# Edits to a nanobody against the Desulfurococcus ThiamineS protein

Target, the ThiamineS protein from Desulfurococcus (possibly a single domain of it): MIKVKVVFIGIIAEAIGTHIEEYSIQENTRLNELLDVIAEKHPFLQEILRNIPLINTYVNGRHVDLNHVLEDNDEVIIAPPFFEGG

Starting nanobody (VHH): QVQLQESGGGLVQAGGSLRLSCAKSGRGYIILSWGWFRQAPGKEREFVAAIFWGNDSTNYADSVKGRFTILRDKGMNTAYLQMNSLEPEDTAVYYCAASARSDLTGEDAHFWGQGTQVTVSS

The predicted pose of the binder on its target:
Amino acid sequence: MIKVKVVFIGIIAEAIGTHIEEYSIQENTRLNELLDVIAEKHPFLQEILRNIPLINTYVNGRHVDLNHVLEDNDEVIIAPPFFEGG
Amino acid sequence: QVQLQESGGGLVQAGGSLRLSCAKSGRGYIILSWGWFRQAPGKEREFVAAIFWGNDSTNYADSVKGRFTILRDKGMNTAYLQMNSLEPEDTAVYYCAASARSDLTGEDAHFWGQGTQVTVSS
Repeated sequence: MIKVKVVFIGIIAEAIGTHIEEYSIQENTRLNELLDVIAEKHPFLQEILRNIPLINTYVNGRHVDLNHVLEDNDEVIIAPPFFEGG
Repeated sequence: QVQLQESGGGLVQAGGSLRLSCAKSGRGYIILSWGWFRQAPGKEREFVAAIFWGNDSTNYADSVKGRFTILRDKGMNTAYLQMNSLEPEDTAVYYCAASARSDLTGEDAHFWGQGTQVTVSS
């Protein structure tokens, strides 16, 4: 098991009601698999996540694709378009 | 890569005010938090203030609470430190710091500026 923090930005955080959550996940979990776990906890997010061109994802501050393999203590950022960096 | 540049330091009389600015340049890295640290001669660098972009929550060292305010622009390209009621013990080199992590109260910054001198005379 590894632990990751998920940081929600802007309207995503407002819809969820918090800016940070911690998740315990299996080793070798990919970002898209984590997004499924988050969407199970926050069903409203499922519609947002299915519109991937409208969402930017980052790990430790760098933009990543959905195949990115997560590591222990990673911080995953889920953000709408138009914020800094991008 | 990201670069940070402080400005706004200088000499000020006790009781006065000063606003520091920190400008980010470069791209390819998202910044979640900004911080200010300071180092007086012969002392260890100490935390002053931090702001988390997500909800604009702030954290301050006890020694500056009520006198200093950390601020940011809407795009996280610039952070500020408004310093009011300055005291001689505030004399230090002030460093801007930035992190892609959700907190910045320790030495977890990814990027540091070169520093700007603040001198408060009695």

The site combines hydrophobic strand residues of the target (V7, I9, I20, Y58, I77) with its charged K5 and E75, flanked by loop residues including H19, N60 to R62 and F83. The starting binder places CDR1 against target V7, Y58, G61, R62, I77 and F83, CDR2 against V7, I9, H19, I20 and F83, and CDR3 against N60, N73 and E75.

Every structure and binding outcome here is a computed prediction, and none has been measured. Numbering is sequential along each chain and follows no antibody scheme. Each round edits the current lead, initially the starting nanobody, and is compared with it.

## 1. I31S+R101S

The predicted consequence of I31S+R101S for complex formation is a loss. Binder I31 in CDR1 only grazes target E84, whereas R101 in CDR3 forms a salt bridge with target E75 and hydrogen bonds to N60 and the N73 backbone. The variant has no reliable docked structure. Shortening R101 seems the likelier cause, but neither edit is tested alone.

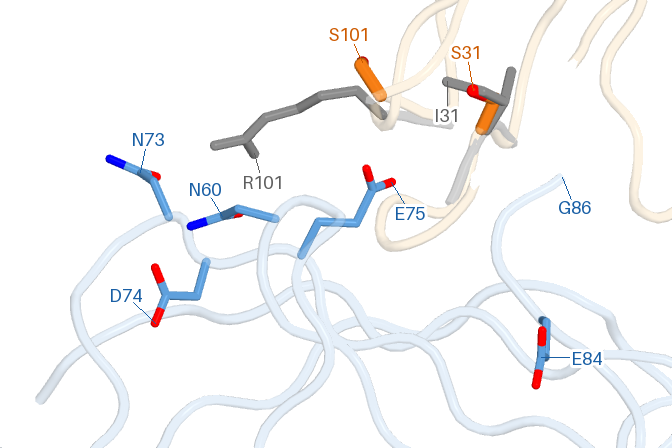
R101S and I31S near target N60, N73, E75 and E84, with old side chains gray, new ones orange and target residues blue. Dashes in these pictures mark polar contacts in a single prediction; a bond that most other predictions lack is treated as absent in the text.

## 2. I30T+R101L

For predicted binding, I30T+R101L is harmful. Binder I30 in CDR1 rests against target Y58, G61 and F83, with a backbone hydrogen bond to G61. Threonine brings a hydroxyl to this largely nonpolar patch, and leucine at 101 cannot form a salt bridge with target E75. Either change could explain why the complex is no longer modelled with confidence.

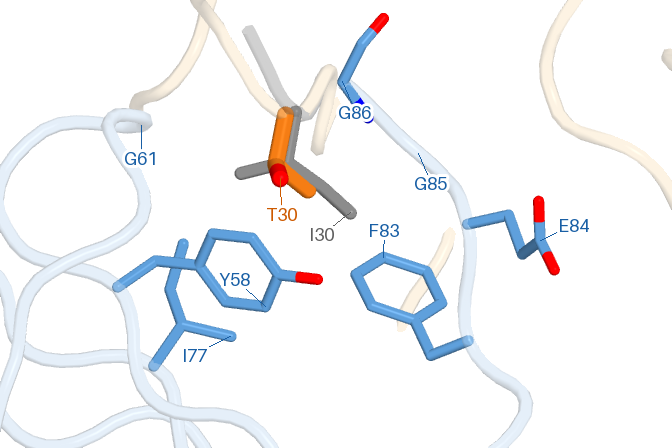
I30T with target Y58, G61, I77 and F83.

## 3. Y29R+G54V

The modelled interaction with the Y29R+G54V variant benefits greatly. In CDR1, R29 keeps the tyrosine's contacts with target G61 and R62 and adds a hydrogen bond to the N60 backbone, despite the nearby positive charge of R62. In CDR2, V54 trades the glycine's backbone hydrogen bond to target H19 for packing against V7, I9 and H19.

Elsewhere, binder I30 gains target I77, W53 loses I9, and R101 loses its bond to N60. Covering hydrophobic strand residues with valine plausibly helps, though the credit cannot be divided. This variant becomes the current lead.

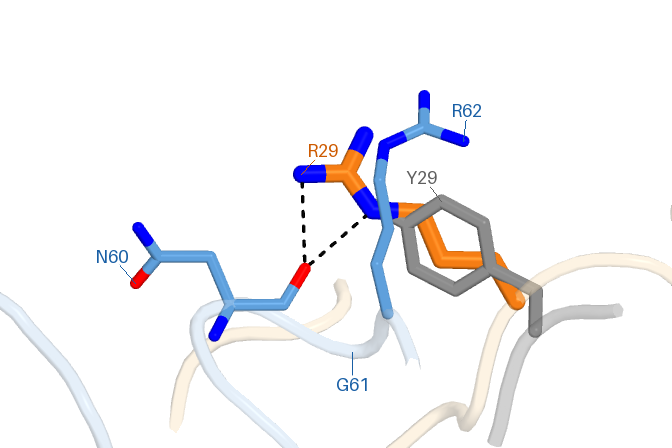
Y29R with target N60, G61 and R62.

## 4. L32A

L32A brings a loss in predicted complex formation. Binder L32 in CDR1 covers target V7 and I77, while alanine makes no persistent contact. Binder I30 also loses I77, although R101 regains target N60. Alanine appears too short to fill this hydrophobic space.

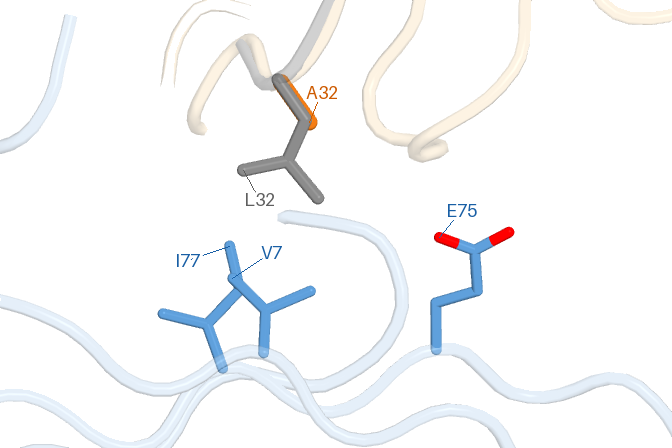
L32A with target V7, E75 and I77.

## 5. L32W

For expected binding, L32W is very harmful. Leucine's fit against target V7 and I77 gives way to an uncertain binding arrangement. Tryptophan is also hydrophobic, so its bulk and rigid shape are the probable obstacles.

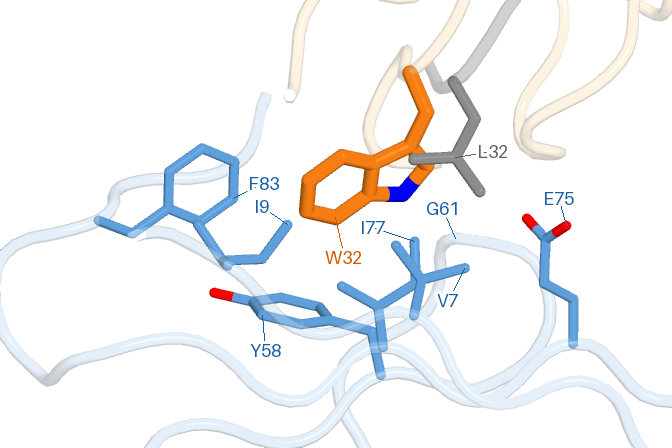
L32W with target V7, I9, Y58 and I77.

## 6. S102N+D103S

The predicted interaction with the S102N+D103S variant suffers severely. In CDR3, binder S102 hydrogen-bonds to target E75 through both backbone and side chain, and D103 lies at the edge of target K5. The variant does not dock convincingly. Asparagine may disturb the serine's short-range geometry, and D103S removes a negative charge near K5, but these effects are not separated.

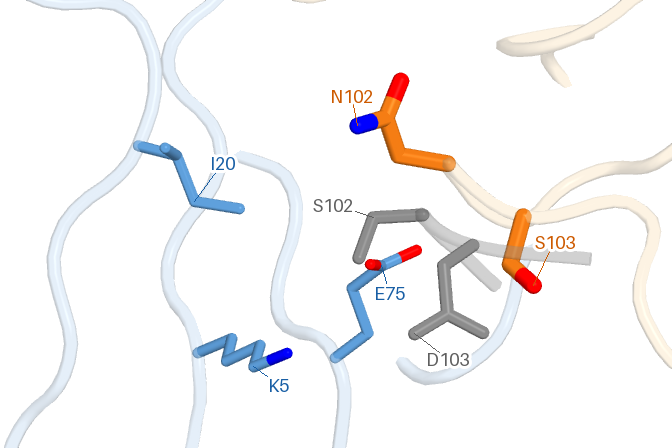
S102N and D103S with target K5, I20 and E75.

## 7. S102T

The computed effect of S102T on complex formation is a loss. Threonine preserves the serine's bonds to target E75, adds a hydrogen bond to K5, and presses against K5, I20 and E75. Binder R101 regains target N60, but L32 loses V7. The extra methyl group may shift the binder enough to cost packing that matters more than the added contacts.

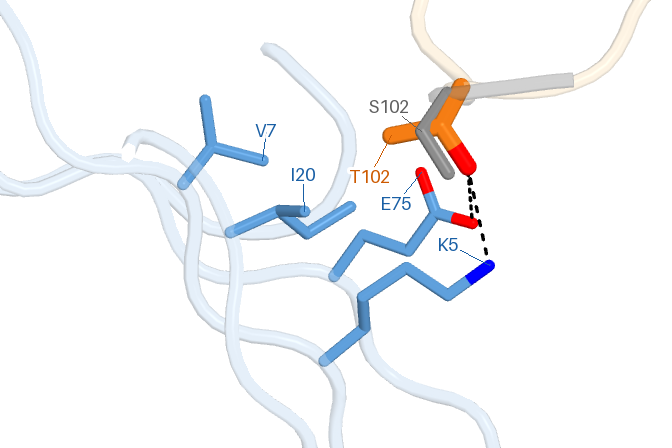
S102T with target K5, V7, I20 and E75.

## 8. G28K+A100P

For modelled binding, G28K+A100P is strongly detrimental. In CDR1, the faint contact of binder G28 with target G61 and R62 becomes an equally faint one between K28 and G85. In CDR3, A100 skims target N60 and G61, whereas P100 sits firmly against N60, and R101 recovers its bond to N60. These contacts do not explain the large decline.

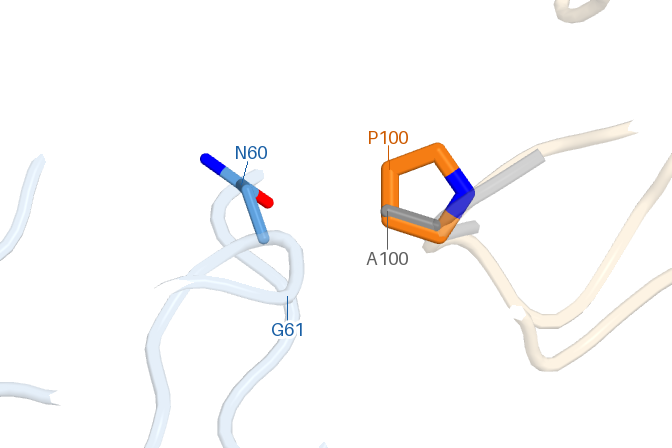
A100P with target N60 and G61.

## 9. R29S+L32R

The expected interaction with the R29S+L32R variant suffers heavily. Serine lacks the reach of binder R29, which meets target N60, G61 and R62. Arginine at 32 brings a long, charged side chain to where leucine meets target V7 and I77. No dependable complex emerges. The result fits a need for leucine at 32, although R29S may contribute.

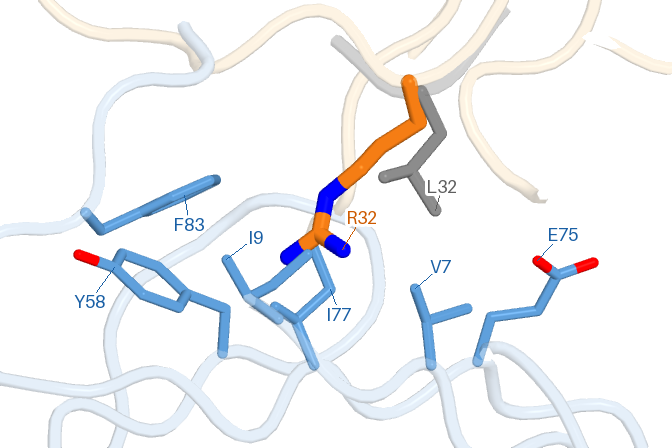
L32R with target V7, I9, Y58 and I77, the variant being superimposed on the earlier design's pose.

## 10. R29Y+R101Y

R29Y+R101Y yields a large loss in predicted complex formation. The edits remove the arginines that bond to the target's N60 and N73 backbones, along with the salt bridge to E75, and the binder's placement becomes uncertain. Y29 is compatible with docking in the starting design, which casts some suspicion on Y101 without isolating it.

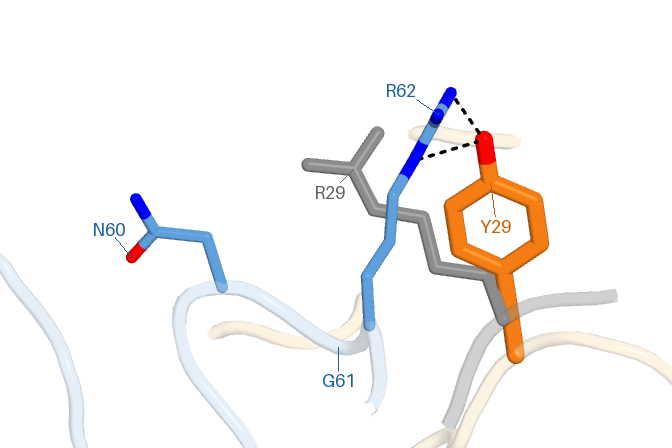
R29Y with target N60, G61 and R62.

## 11. G28E

For predicted binding, G28E is essentially inconsequential. Like glycine, glutamate only brushes target G61 and R62, and it forms no salt bridge with R62. The position appears peripheral, and the current lead keeps G28.

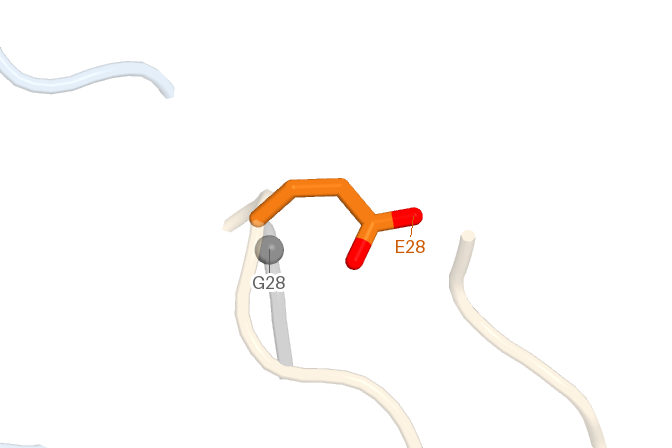
G28E, with no target residue near enough to be drawn.

## 12. V54K

The computed interaction with the V54K variant suffers sharply. Binder V54 lies against target V7, I9 and H19, whereas the lysine variant finds no trustworthy docking position. A long, charged side chain probably suits this mostly hydrophobic surface poorly.

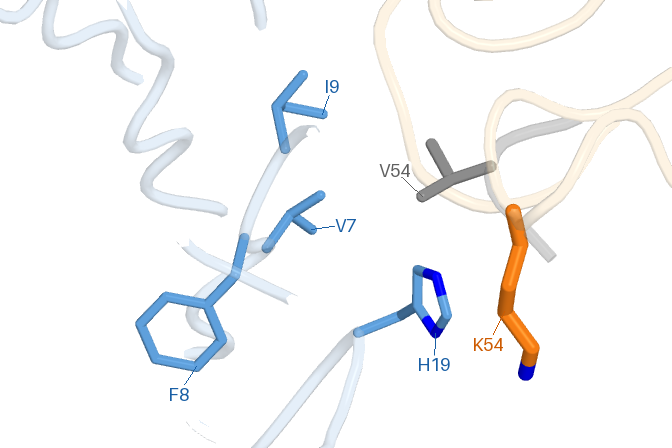
V54K with target V7, F8, I9 and H19.

## 13. G28D+I31F

The modelled consequence of G28D+I31F for complex formation is a large loss. Binder D28 retains only the glycine's marginal contact with target R62. F31 settles against target G86, which isoleucine merely grazes, and binder A100 gains contact with target N60. The contacts offer no clear reason for the decline.

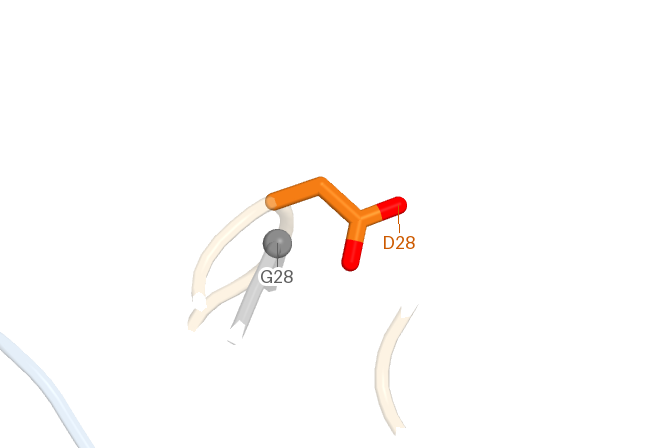
G28D, with no target residue within drawing range.

## 14. I30F+V54R

For expected binding, I30F+V54R is harmful. Binder F30 keeps the isoleucine's contacts and extends to target I9 and G85. R54, however, touches only target H19, giving up V7 and I9. Binder F52 also loses V7, while R101 regains N60. Weaker coverage of target V7 is a plausible cause, consistent with V54K, but the effect of F30 alone is unknown.

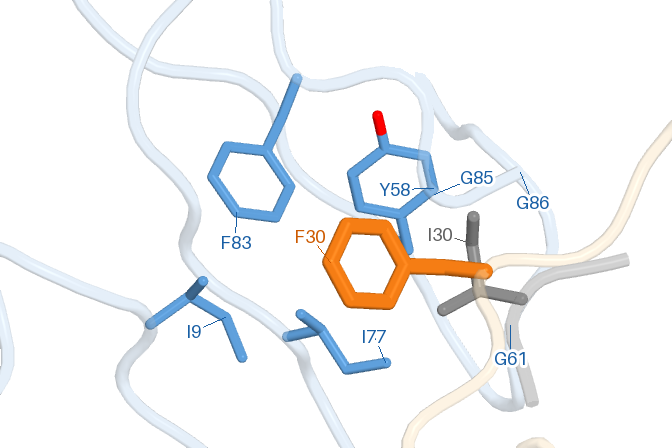
I30F with target I9, Y58, G61, I77, F83 and G85.

## 15. I30V+R101F

The predicted interaction with the I30V+R101F variant benefits. Binder V30 retains target Y58, G61, I77 and F83, keeps the backbone bond to G61, and adds G85. F101 gives up the arginine's salt bridge with target E75 and its bond to N73, instead lying against N60 and E75. Binder A100 also gains N60.

The salt bridge is therefore dispensable in this context, perhaps because ring packing replaces it. Neither edit is isolated, and the contacts do not explain why this pair fares better than the one containing Y101. Both edits enter the current lead.

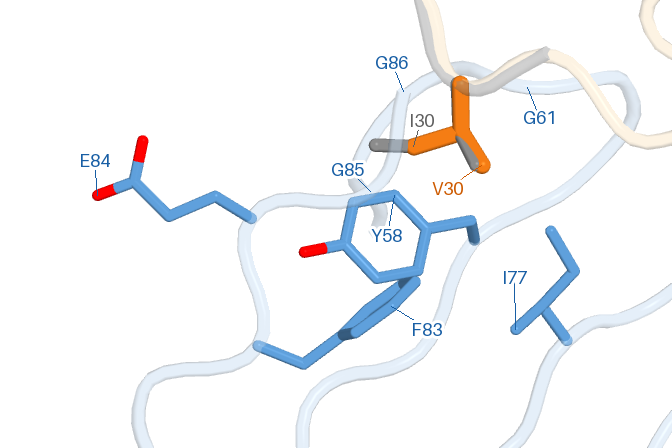
I30V with target Y58, G61, I77, F83 and G85.

## 16. L32Y

L32Y causes a large loss in computed complex formation. With tyrosine replacing the leucine that meets target V7 and I77, no well-defined complex is obtained. As with tryptophan, the ring probably exceeds the available space.

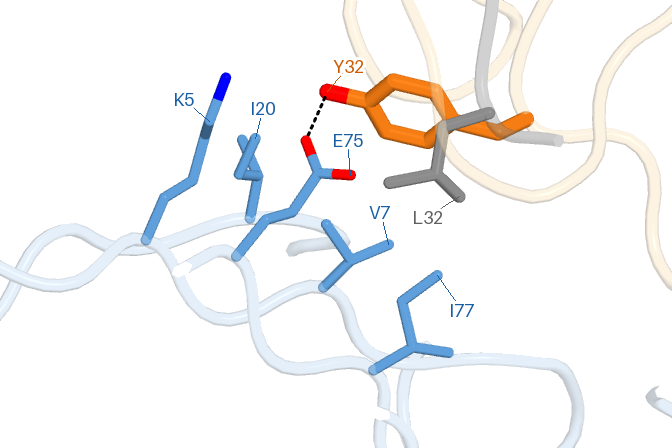
L32Y with target K5, V7, I20, E75 and I77.

## 17. V54P

For predicted binding, V54P is beneficial. Proline keeps the valine's packing against target V7 and I9 and replaces its packing against H19 with a backbone hydrogen bond. Binder W53 also recovers target I9. The compact ring may hold CDR2 in a shape that allows both the hydrogen bond seen with glycine and the hydrophobic contact seen with valine. This variant becomes the current lead.

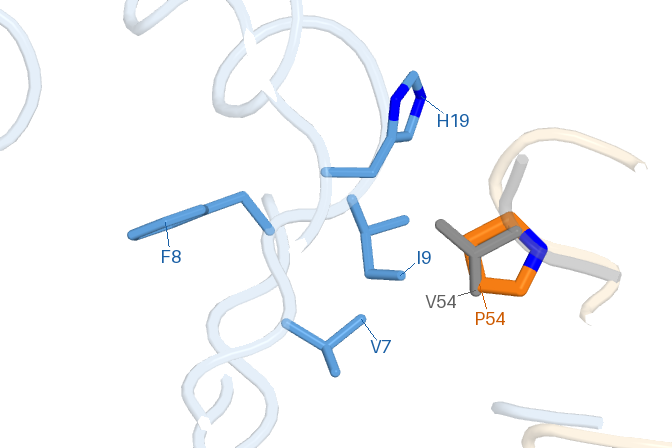
V54P with target V7, F8, I9 and H19.

## Final design and interface preferences

The best design overall carries Y29R+I30V+G54P+R101F. It is predicted to bind far better than the starting nanobody, through a confidently modelled interface.

Final sequence: QVQLQESGGGLVQAGGSLRLSCAKSGRGRVILSWGWFRQAPGKEREFVAAIFWPNDSTNYADSVKGRFTILRDKGMNTAYLQMNSLEPEDTAVYYCAASAFSDLTGEDAHFWGQGTQVTVSS

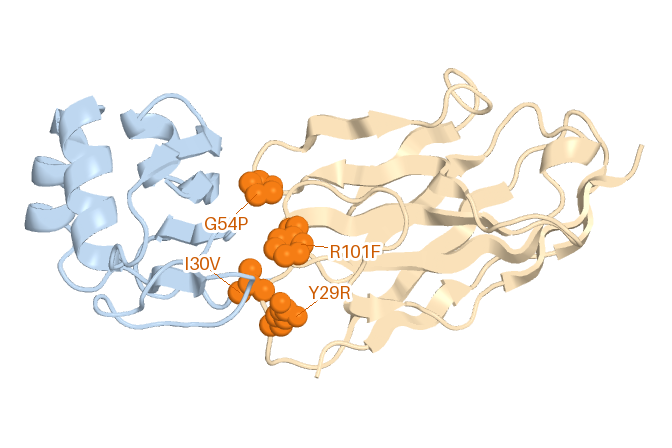
The whole final complex, with the target pale blue, the binder pale orange and side chains that differ from the start shown as orange spheres.

The predictions favor closely fitted nonpolar side chains over the target's hydrophobic strands. Binder position 32 prefers leucine against target V7 and I77, with alanine apparently too small and aromatic rings too large. Position 54 prefers a compact residue against target V7 and I9, proline more than valine, supported by binder F52 and W53. A branched aliphatic residue at 30 covers target Y58, I77 and F83 while its backbone bonds to G61.

At the polar rim, the models favor serine at binder 102 for hydrogen bonding to target E75, and in the final complex binder D103 forms a salt bridge with target K5. Binder R29, bonded to the target's N60 backbone, and F101, against N60 and E75, each arrive in a favorable pair, so their individual value remains uncertain.

The predictions argue against replacing L32, placing long positive side chains at 54, and enlarging S102. They also give little support to adding contacts for their own sake, since the variants with T102, P100, F31 and F30 all gain contacts yet are expected to bind less well.